Engineer: The target is a general secretion pathway domain protein from Eubacteriales, possibly just one domain of it: MQCKLHYLDRAEVGEYIKTHLAYAGADHDIFSDNAVDEIFKFSSGAARMVNKVCTHCLIYGAQNNRNIIDDHMVKFVVQGELS

The starting design is a 66-residue minibinder: QKENEKIEFKIIAIYLALSDQNDPEGIKKFKKLLKELKSEDGGINPRAIKELNKMFKKIIKKLKKQ

The two are predicted to dock like this:
Amino acid sequence: MQCKLHYLDRAEVGEYIKTHLAYAGADHDIFSDNAVDEIFKFSSGAARMVNKVCTHCLIYGAQNNRNIIDDHMVKFVVQGELS
Amino acid sequence: QKENEKIEFKIIAIYLALSDQNDPEGIKKFKKLLKELKSEDGGINPRAIKELNKMFKKIIKKLKKQ
Repeated sequence: MQCKLHYLDRAEVGEYIKTHLAYAGADHDIFSDNAVDEIFKFSSGAARMVNKVCTHCLIYGAQNNRNIIDDHMVKFVVQGELS
Repeated sequence: QKENEKIEFKIIAIYLALSDQNDPEGIKKFKKLLKELKSEDGGINPRAIKELNKMFKKIIKKLKKQ
């Protein structure tokens, strides 16, 4: 099924990430505010790209024993995995 | 406690990847696995963790092909 292709604004990206993490049982803010800013900058609010960046960051965090993803990690993931 | 954080990140990553694939059968199978992760005695089911790690590795492999 083709999803509606809408661009999310910065606030909607933040809520999208928060909602999915809360659904999965997160008990803290896994992505810092600065991380969300970087995700928004790279994705331009495209939900598919937000999803992709978040997924790669979570894989990185799981493999490197991280419990918070900051803007430096987002930049690293974007440059290494998505460029 | 750190192991729970790793499991949490894996769960979220799998969920996001399956949502992006628009794969309702994969999501259904994943939700069933999540229910099995919590054993009835409050511990974490090691068989379900093994299956979770298999899903996690598959997601990583698929993402590297993209």

Where do they meet?

Analyst: Nothing here is measured in a lab: the structures and the effects of every swap are computed predictions. The binder's first helix lies across target helices bearing His20, Leu21, Tyr23 and Ala24 on one side and Asn51, Cys54 and Leu58 on the other. Binder Phe9 nestles among target Ile30, Leu58, Gly61, Ala62 and the loop from Arg66 to Ile69. The binder's third helix rests on target His56 and Ile59.

Engineer: The first candidate puts aspartate in place of the binder's Glu8, methionine in place of Phe9 and methionine in place of Ile60. What happens?

Analyst: It is predicted to impair binding, and the starting design remains the current lead. No reliable pose emerges, so only the old contacts offer clues. Flexible methionine may fill Phe9's pocket less well than a ring, and aspartate keeps a negative charge near target Asp27. Ile60's contact with target Ile59 could also suffer.

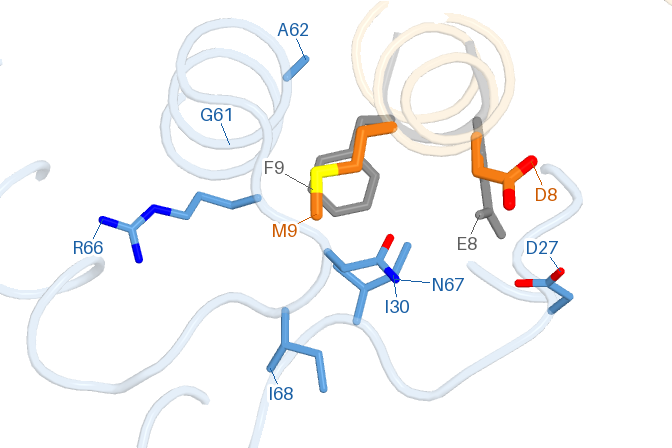
Methionine in place of Phe9 and aspartate in place of Glu8 near target Asp27, Ile30 and Ala62, with old side chains gray, new ones orange and target residues blue. These views use one predicted model apiece and draw its polar contacts as dashes; a bond that most other predictions lack is treated as absent in the text.

Engineer: How about isoleucine in place of Phe9, valine in place of Ile12, glutamate in place of Phe56 and arginine in place of Gln66?

Analyst: Affinity is expected to drop sharply, so the current lead stands. The placement is again uncertain. Plausibly, the smaller residues leave gaps in Phe9's pocket and where Ile12 meets target Leu21, Ala24 and Leu58, while glutamate brings charge to the target's oily Ile59. No single swap can be blamed.

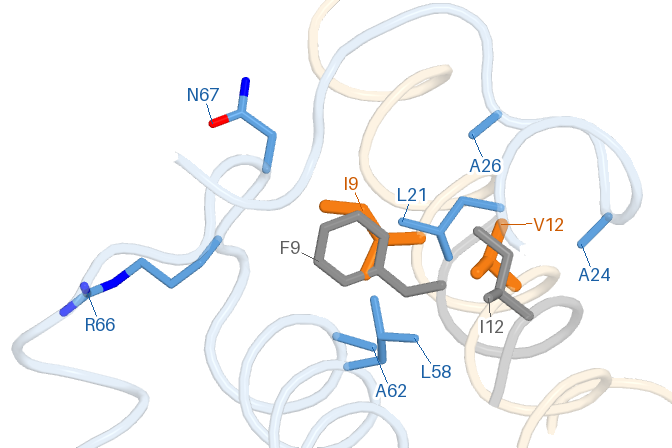
Isoleucine in place of Phe9 and valine in place of Ile12, with target Leu21, Ala24, Leu58 and Ala62.

Engineer: What about histidine in place of Tyr15, phenylalanine in place of Leu16 and leucine in place of Ser19?

Analyst: Together they are predicted to stabilize the complex greatly, and this becomes the current lead. Tyr15 lies only against target Tyr23, whereas histidine also reaches Ala24 and hydrogen-bonds to His20. Phe16 keeps leucine's packing on target His20, Asn51 and Cys54 and extends to Thr55 and Leu58. Leu19 covers target His20 and Asn51, where serine has no steady contact. Fuller coverage probably explains the gain, though the credit belongs to the group.

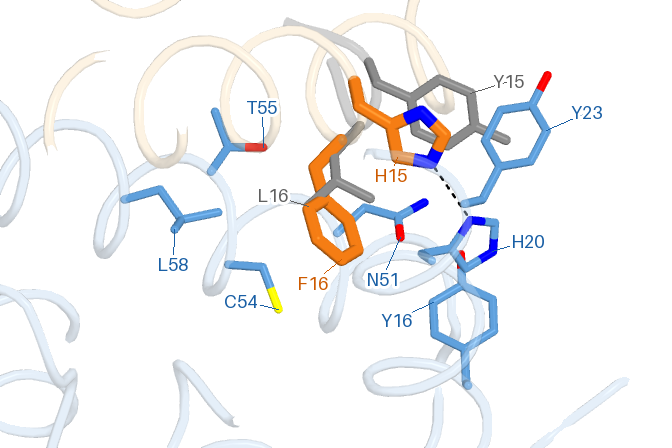
Phenylalanine in place of Leu16 and histidine in place of Tyr15, with target His20, Tyr23, Asn51 and Leu58.

Engineer: And glutamine in place of Lys2?

Analyst: Predicted binding is essentially unchanged, and the swap is not kept. Near the binder's tip, lysine has no steady partner and glutamine only grazes target Asn65.

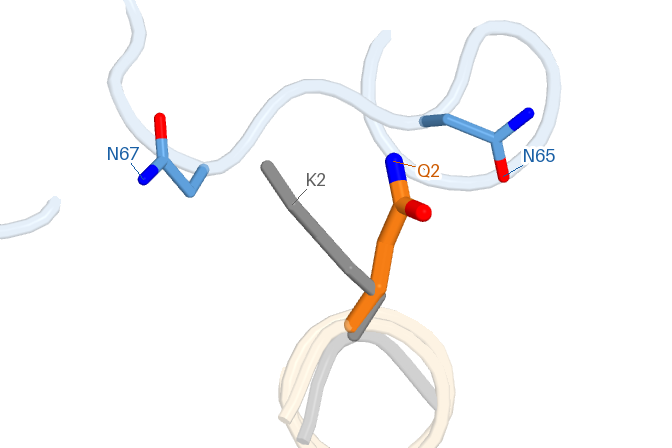
Glutamine in place of Lys2, with target Asn65 and Asn67.

Engineer: What does aspartate in place of Glu36 do?

Analyst: It is expected to leave affinity about the same, so the current lead holds. Neither acid engages the target from this spot on the second helix.

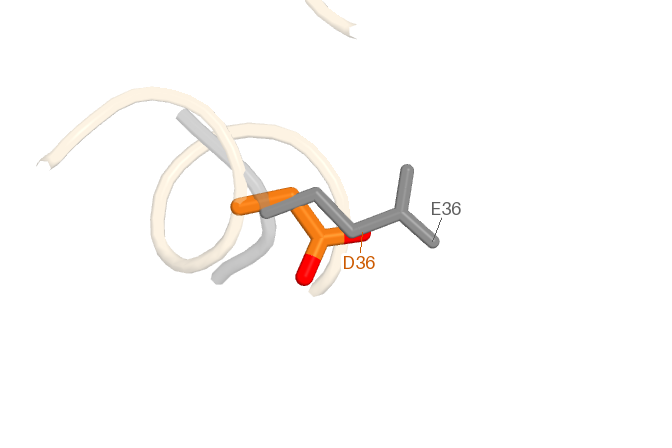
Aspartate in place of Glu36, with no target residue near enough to draw.

Engineer: How does leucine in place of Glu8 fare?

Analyst: It is predicted to improve binding and is carried forward. Glutamate lies against target Ala26 and Ile30 and hydrogen-bonds to the backbone of Asp27, but sits near that residue's negative charge. Leucine keeps the packing and sheds both the bond and the repulsion, apparently a worthwhile trade. Binder Glu5 and Lys6 also gain hydrogen bonds to target His28 and Asn65, respectively.

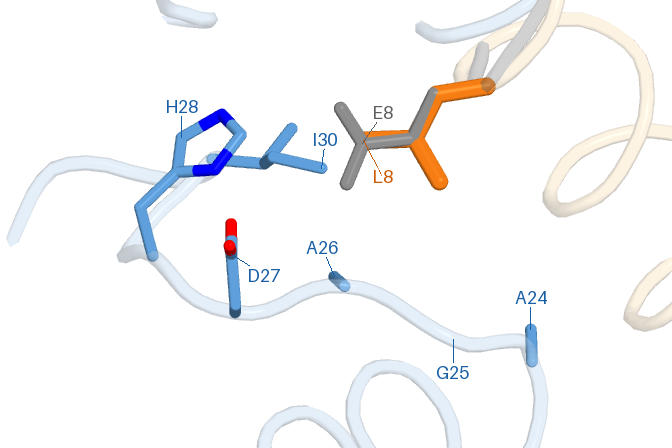
Leucine in place of Glu8, with target Ala26, Asp27, His28 and Ile30.

Engineer: Suppose we have glutamine in place of Lys2, asparagine in place of Asp20, glutamate in place of Pro24 and arginine in place of Lys28.

Analyst: That set is expected to enhance affinity, and all four enter the current lead. Asp20 only brushes target Arg48, Asn51 and Lys52. Asparagine, whose amide can donate as well as accept hydrogen bonds, settles against Arg48 and Asn51, bonding to the former's backbone and to the latter. It is a plausible contributor, since Gln2 alone is neutral and binder positions 24 and 28 make no steady contact, but no candidate isolates it.

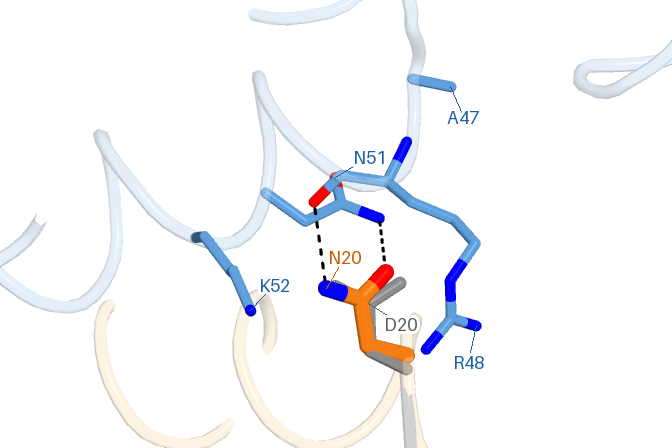
Asparagine in place of Asp20, with target Arg48, Asn51 and Lys52.

Engineer: What follows from aspartate in place of Lys6, serine in place of Leu19 and phenylalanine in place of the binder's Ile59?

Analyst: The complex is predicted to be strongly destabilized, and none is kept. With no dependable pose, the reasons are guesses. Short aspartate may miss Lys6's contacts with target Ala62 and Asn65, serine would cover less of target His20 and Asn51, and a ring might crowd the target's own Ile59.

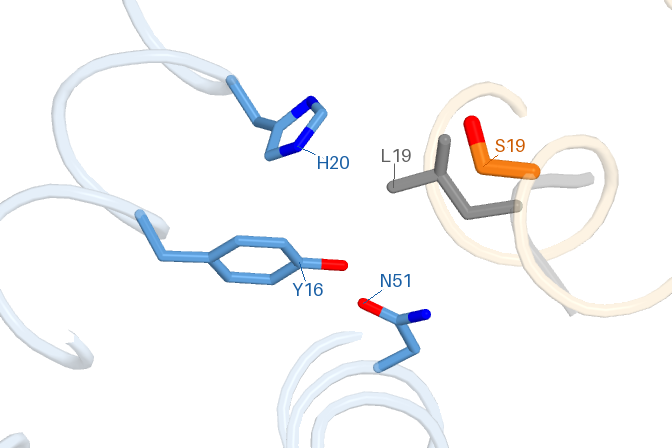
Serine in place of Leu19, laid onto the earlier design's pose, with target Tyr16, His20 and Asn51.

Engineer: Take histidine in place of Ile11, tryptophan in place of Phe16, glutamate in place of Ala17 and leucine in place of Gln66.

Analyst: This candidate is predicted to impair binding severely, leaving the current lead intact. Tryptophan adds contact with target Ile17 and a hydrogen bond to Asn51. However, binder position 11 loses target Ala24, position 17 loses its backbone bond to target Thr55, and position 66 no longer grazes target Lys52. Binder Glu5 and His15 lose their hydrogen bonds too. The larger side chains may unseat the helix, outweighing any local gain.

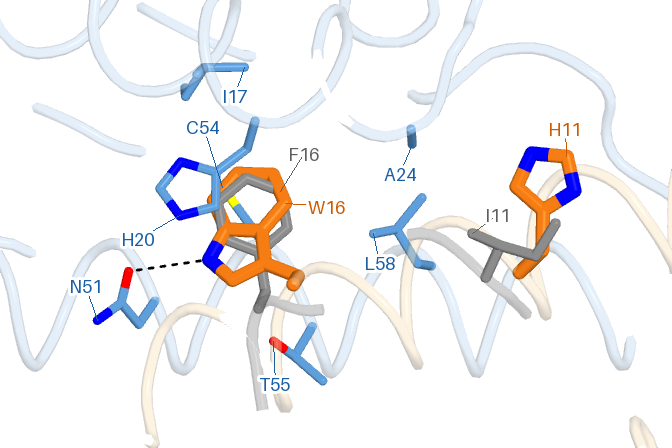
Tryptophan in place of Phe16 and histidine in place of Ile11, with target Ile17, His20, Ala24 and Asn51.

Engineer: Does lysine in place of Glu25 matter?

Analyst: Expected affinity hardly moves, so glutamate stays. Neither side chain has steady target contact, which probably explains why reversing the charge does so little.

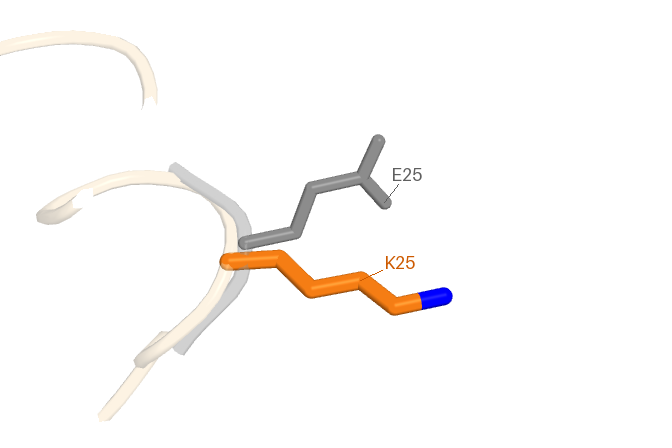
Lysine in place of Glu25, with no target residue close enough to show.

Engineer: What about glutamine in place of Glu5, alanine in place of Ile12, aspartate in place of Asn20 and alanine in place of Gln21?

Analyst: The complex is predicted to be about as stable, and the current lead is retained. Gln5 trades a hydrogen bond to target His28 for one to the backbone of Asn67. Ala12 loses target Leu21, which binder Phe16 picks up. Asp20 gives up asparagine's bonds but forms a salt bridge with target Lys52, and position 21 stays out of contact. These exchanges may cancel, suggesting that neither Ile12 nor Asn20 is indispensable.

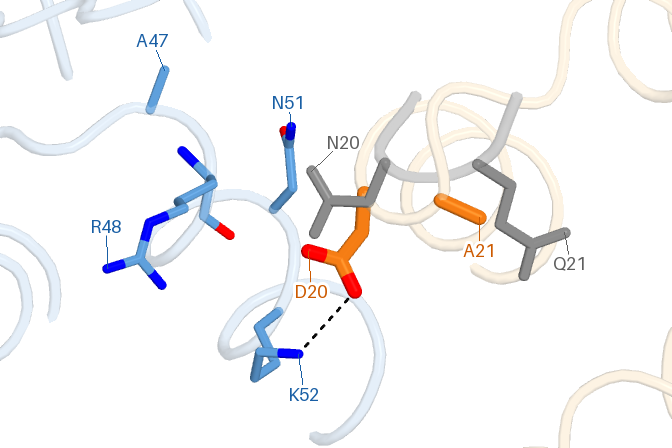
Aspartate in place of Asn20 and alanine in place of Gln21, with target Arg48, Asn51 and Lys52.

Engineer: And threonine in place of Gln2, valine in place of Ala13 and glutamine in place of Leu19?

Analyst: They are expected to reduce affinity greatly and are dropped. No trustworthy pose is found. Ala13 sits against target Leu58, where branched valine may not fit, and polar glutamine may poorly replace leucine over target His20 and Asn51. Binder position 2, with its faint contact, seems a less likely cause.

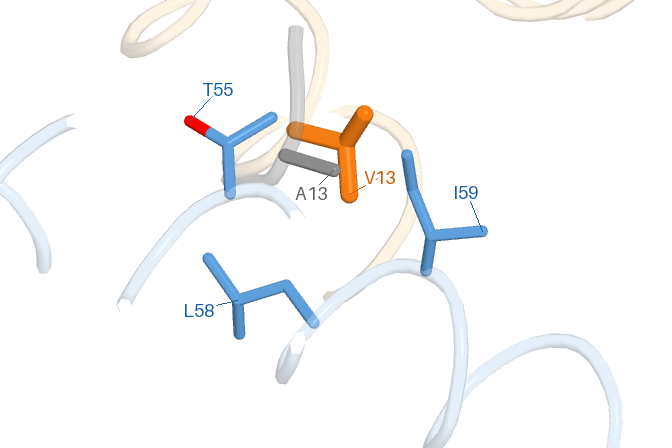
Valine in place of Ala13, with target Thr55, Leu58 and Ile59.

Engineer: How does leucine in place of the binder's Ile59 compare?

Analyst: No real change in binding is predicted, so isoleucine remains. Both touch target Ile59, and leucine also reaches target Thr55. Similar size and oiliness appear to make them interchangeable.

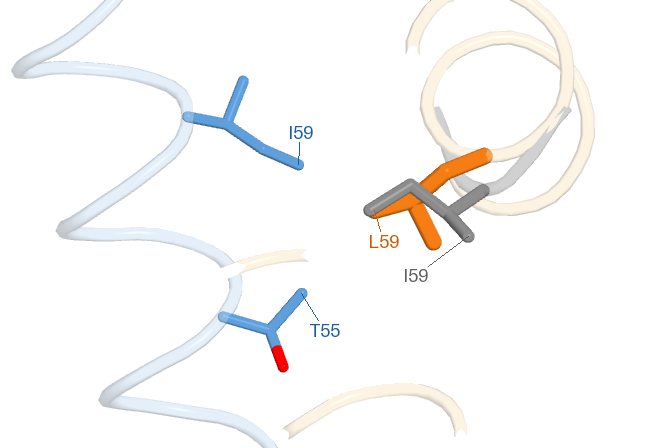
Leucine in place of binder Ile59, with target Thr55 and Ile59.

Engineer: What of tyrosine in place of Phe56?

Analyst: Affinity is expected to hold level, and the current lead carries on. Either ring rests on target Ile59, so the hydroxyl seems tolerated. Binder Lys6 loses its bond to target Asn65 and Ala13 its contact with target Leu58, without evident cost.

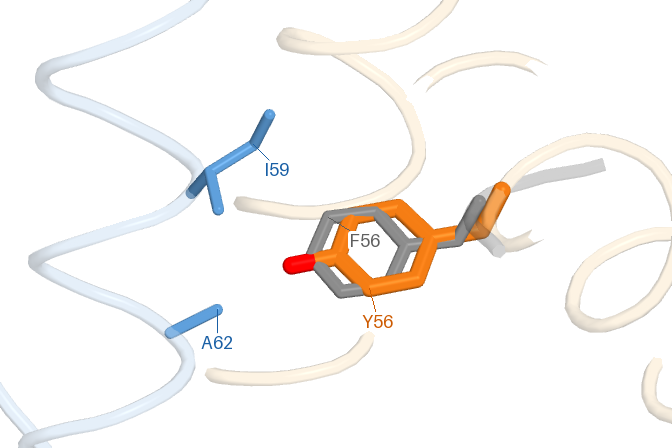
Tyrosine in place of Phe56, with target Ile59 and Ala62.

Engineer: What happens with proline in place of Leu34?

Analyst: It is predicted to destabilize the complex and is set aside. Leucine only skims target Tyr23, and proline loses that touch. Proline also lacks the backbone hydrogen a helix needs, so it may distort the binder's second helix. That could explain why distant binder Asn20 loses hydrogen bonds to target Arg48 and Asn51.

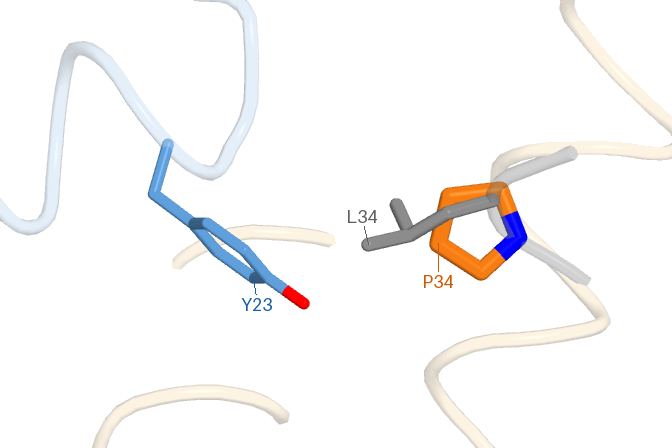
Proline in place of Leu34, with target Tyr23.

Engineer: And glycine in place of Ala48?

Analyst: Binding is predicted to stay much the same, and alanine is kept. This third-helix position has no steady target contact either way.

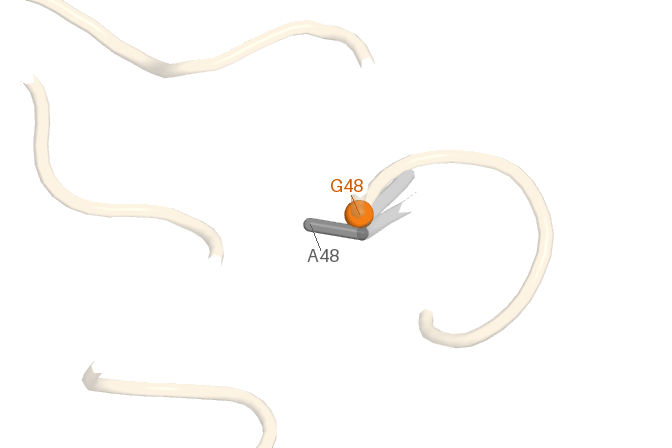
Glycine in place of Ala48, with no target residue within drawing range.

Engineer: How about valine in place of Lys10, valine in place of Ala17 and tyrosine in place of Phe56?

Analyst: The combination is expected to reduce affinity, so the current lead stays. Tyr56 still meets target Ile59 and is neutral alone, which points toward the valines. Val10, like lysine, just grazes target Ala62. Val17 presses on target Thr55 but loses alanine's backbone bond to it, and binder Leu19 slips off target Asn51. Extra bulk at position 17 may be responsible, as with glutamate there, though neither is isolated.

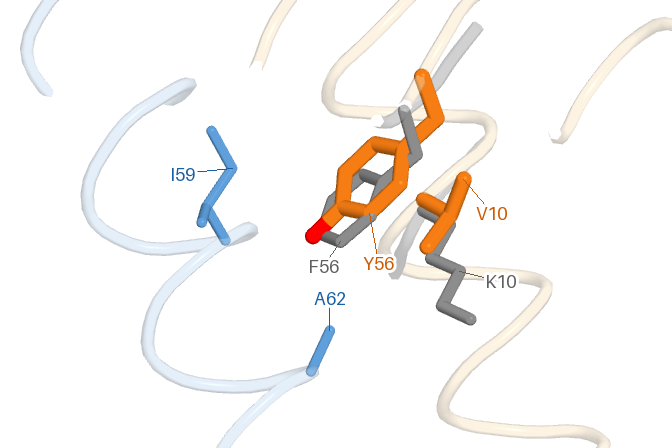
Tyrosine in place of Phe56 and valine in place of Lys10, with target Ile59 and Ala62.

Engineer: Which design comes out best overall?

Analyst: The current lead, carrying Gln2, Leu8, His15, Phe16, Leu19, Asn20, Glu24 and Arg28. It has a confidently modelled interface and is predicted to bind far better than the start: QQENEKILFKIIAIHFALLNQNDEEGIRKFKKLLKELKSEDGGINPRAIKELNKMFKKIIKKLKKQ

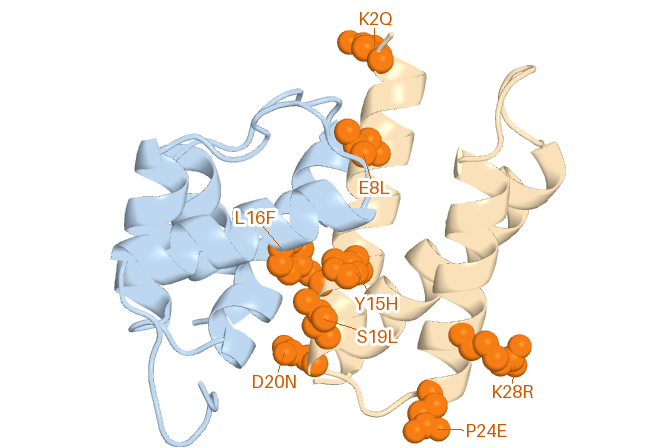
The whole final complex, with the target pale blue, the binder pale orange and side chains that differ from the start as orange spheres.

Engineer: So what does this target want from a binder?

Analyst: The predictions favor a closely fitted first helix. That means Phe9 in the pocket by target Ile30 and Leu58, uncharged Leu8 near target Asp27, and His15, Phe16 and Leu19 gathered around target His20. Binder position 20 suits a polar partner for target Arg48, Asn51 or Lys52. On the third helix, they accommodate an aromatic ring at 56 and isoleucine or leucine at 59, both against target Ile59.

They disfavor an acid at binder position 8 and proline at 34. Less certainly, because those swaps come in groups, they argue against replacing Phe9, making position 19 polar or enlarging Ala13 and Ala17.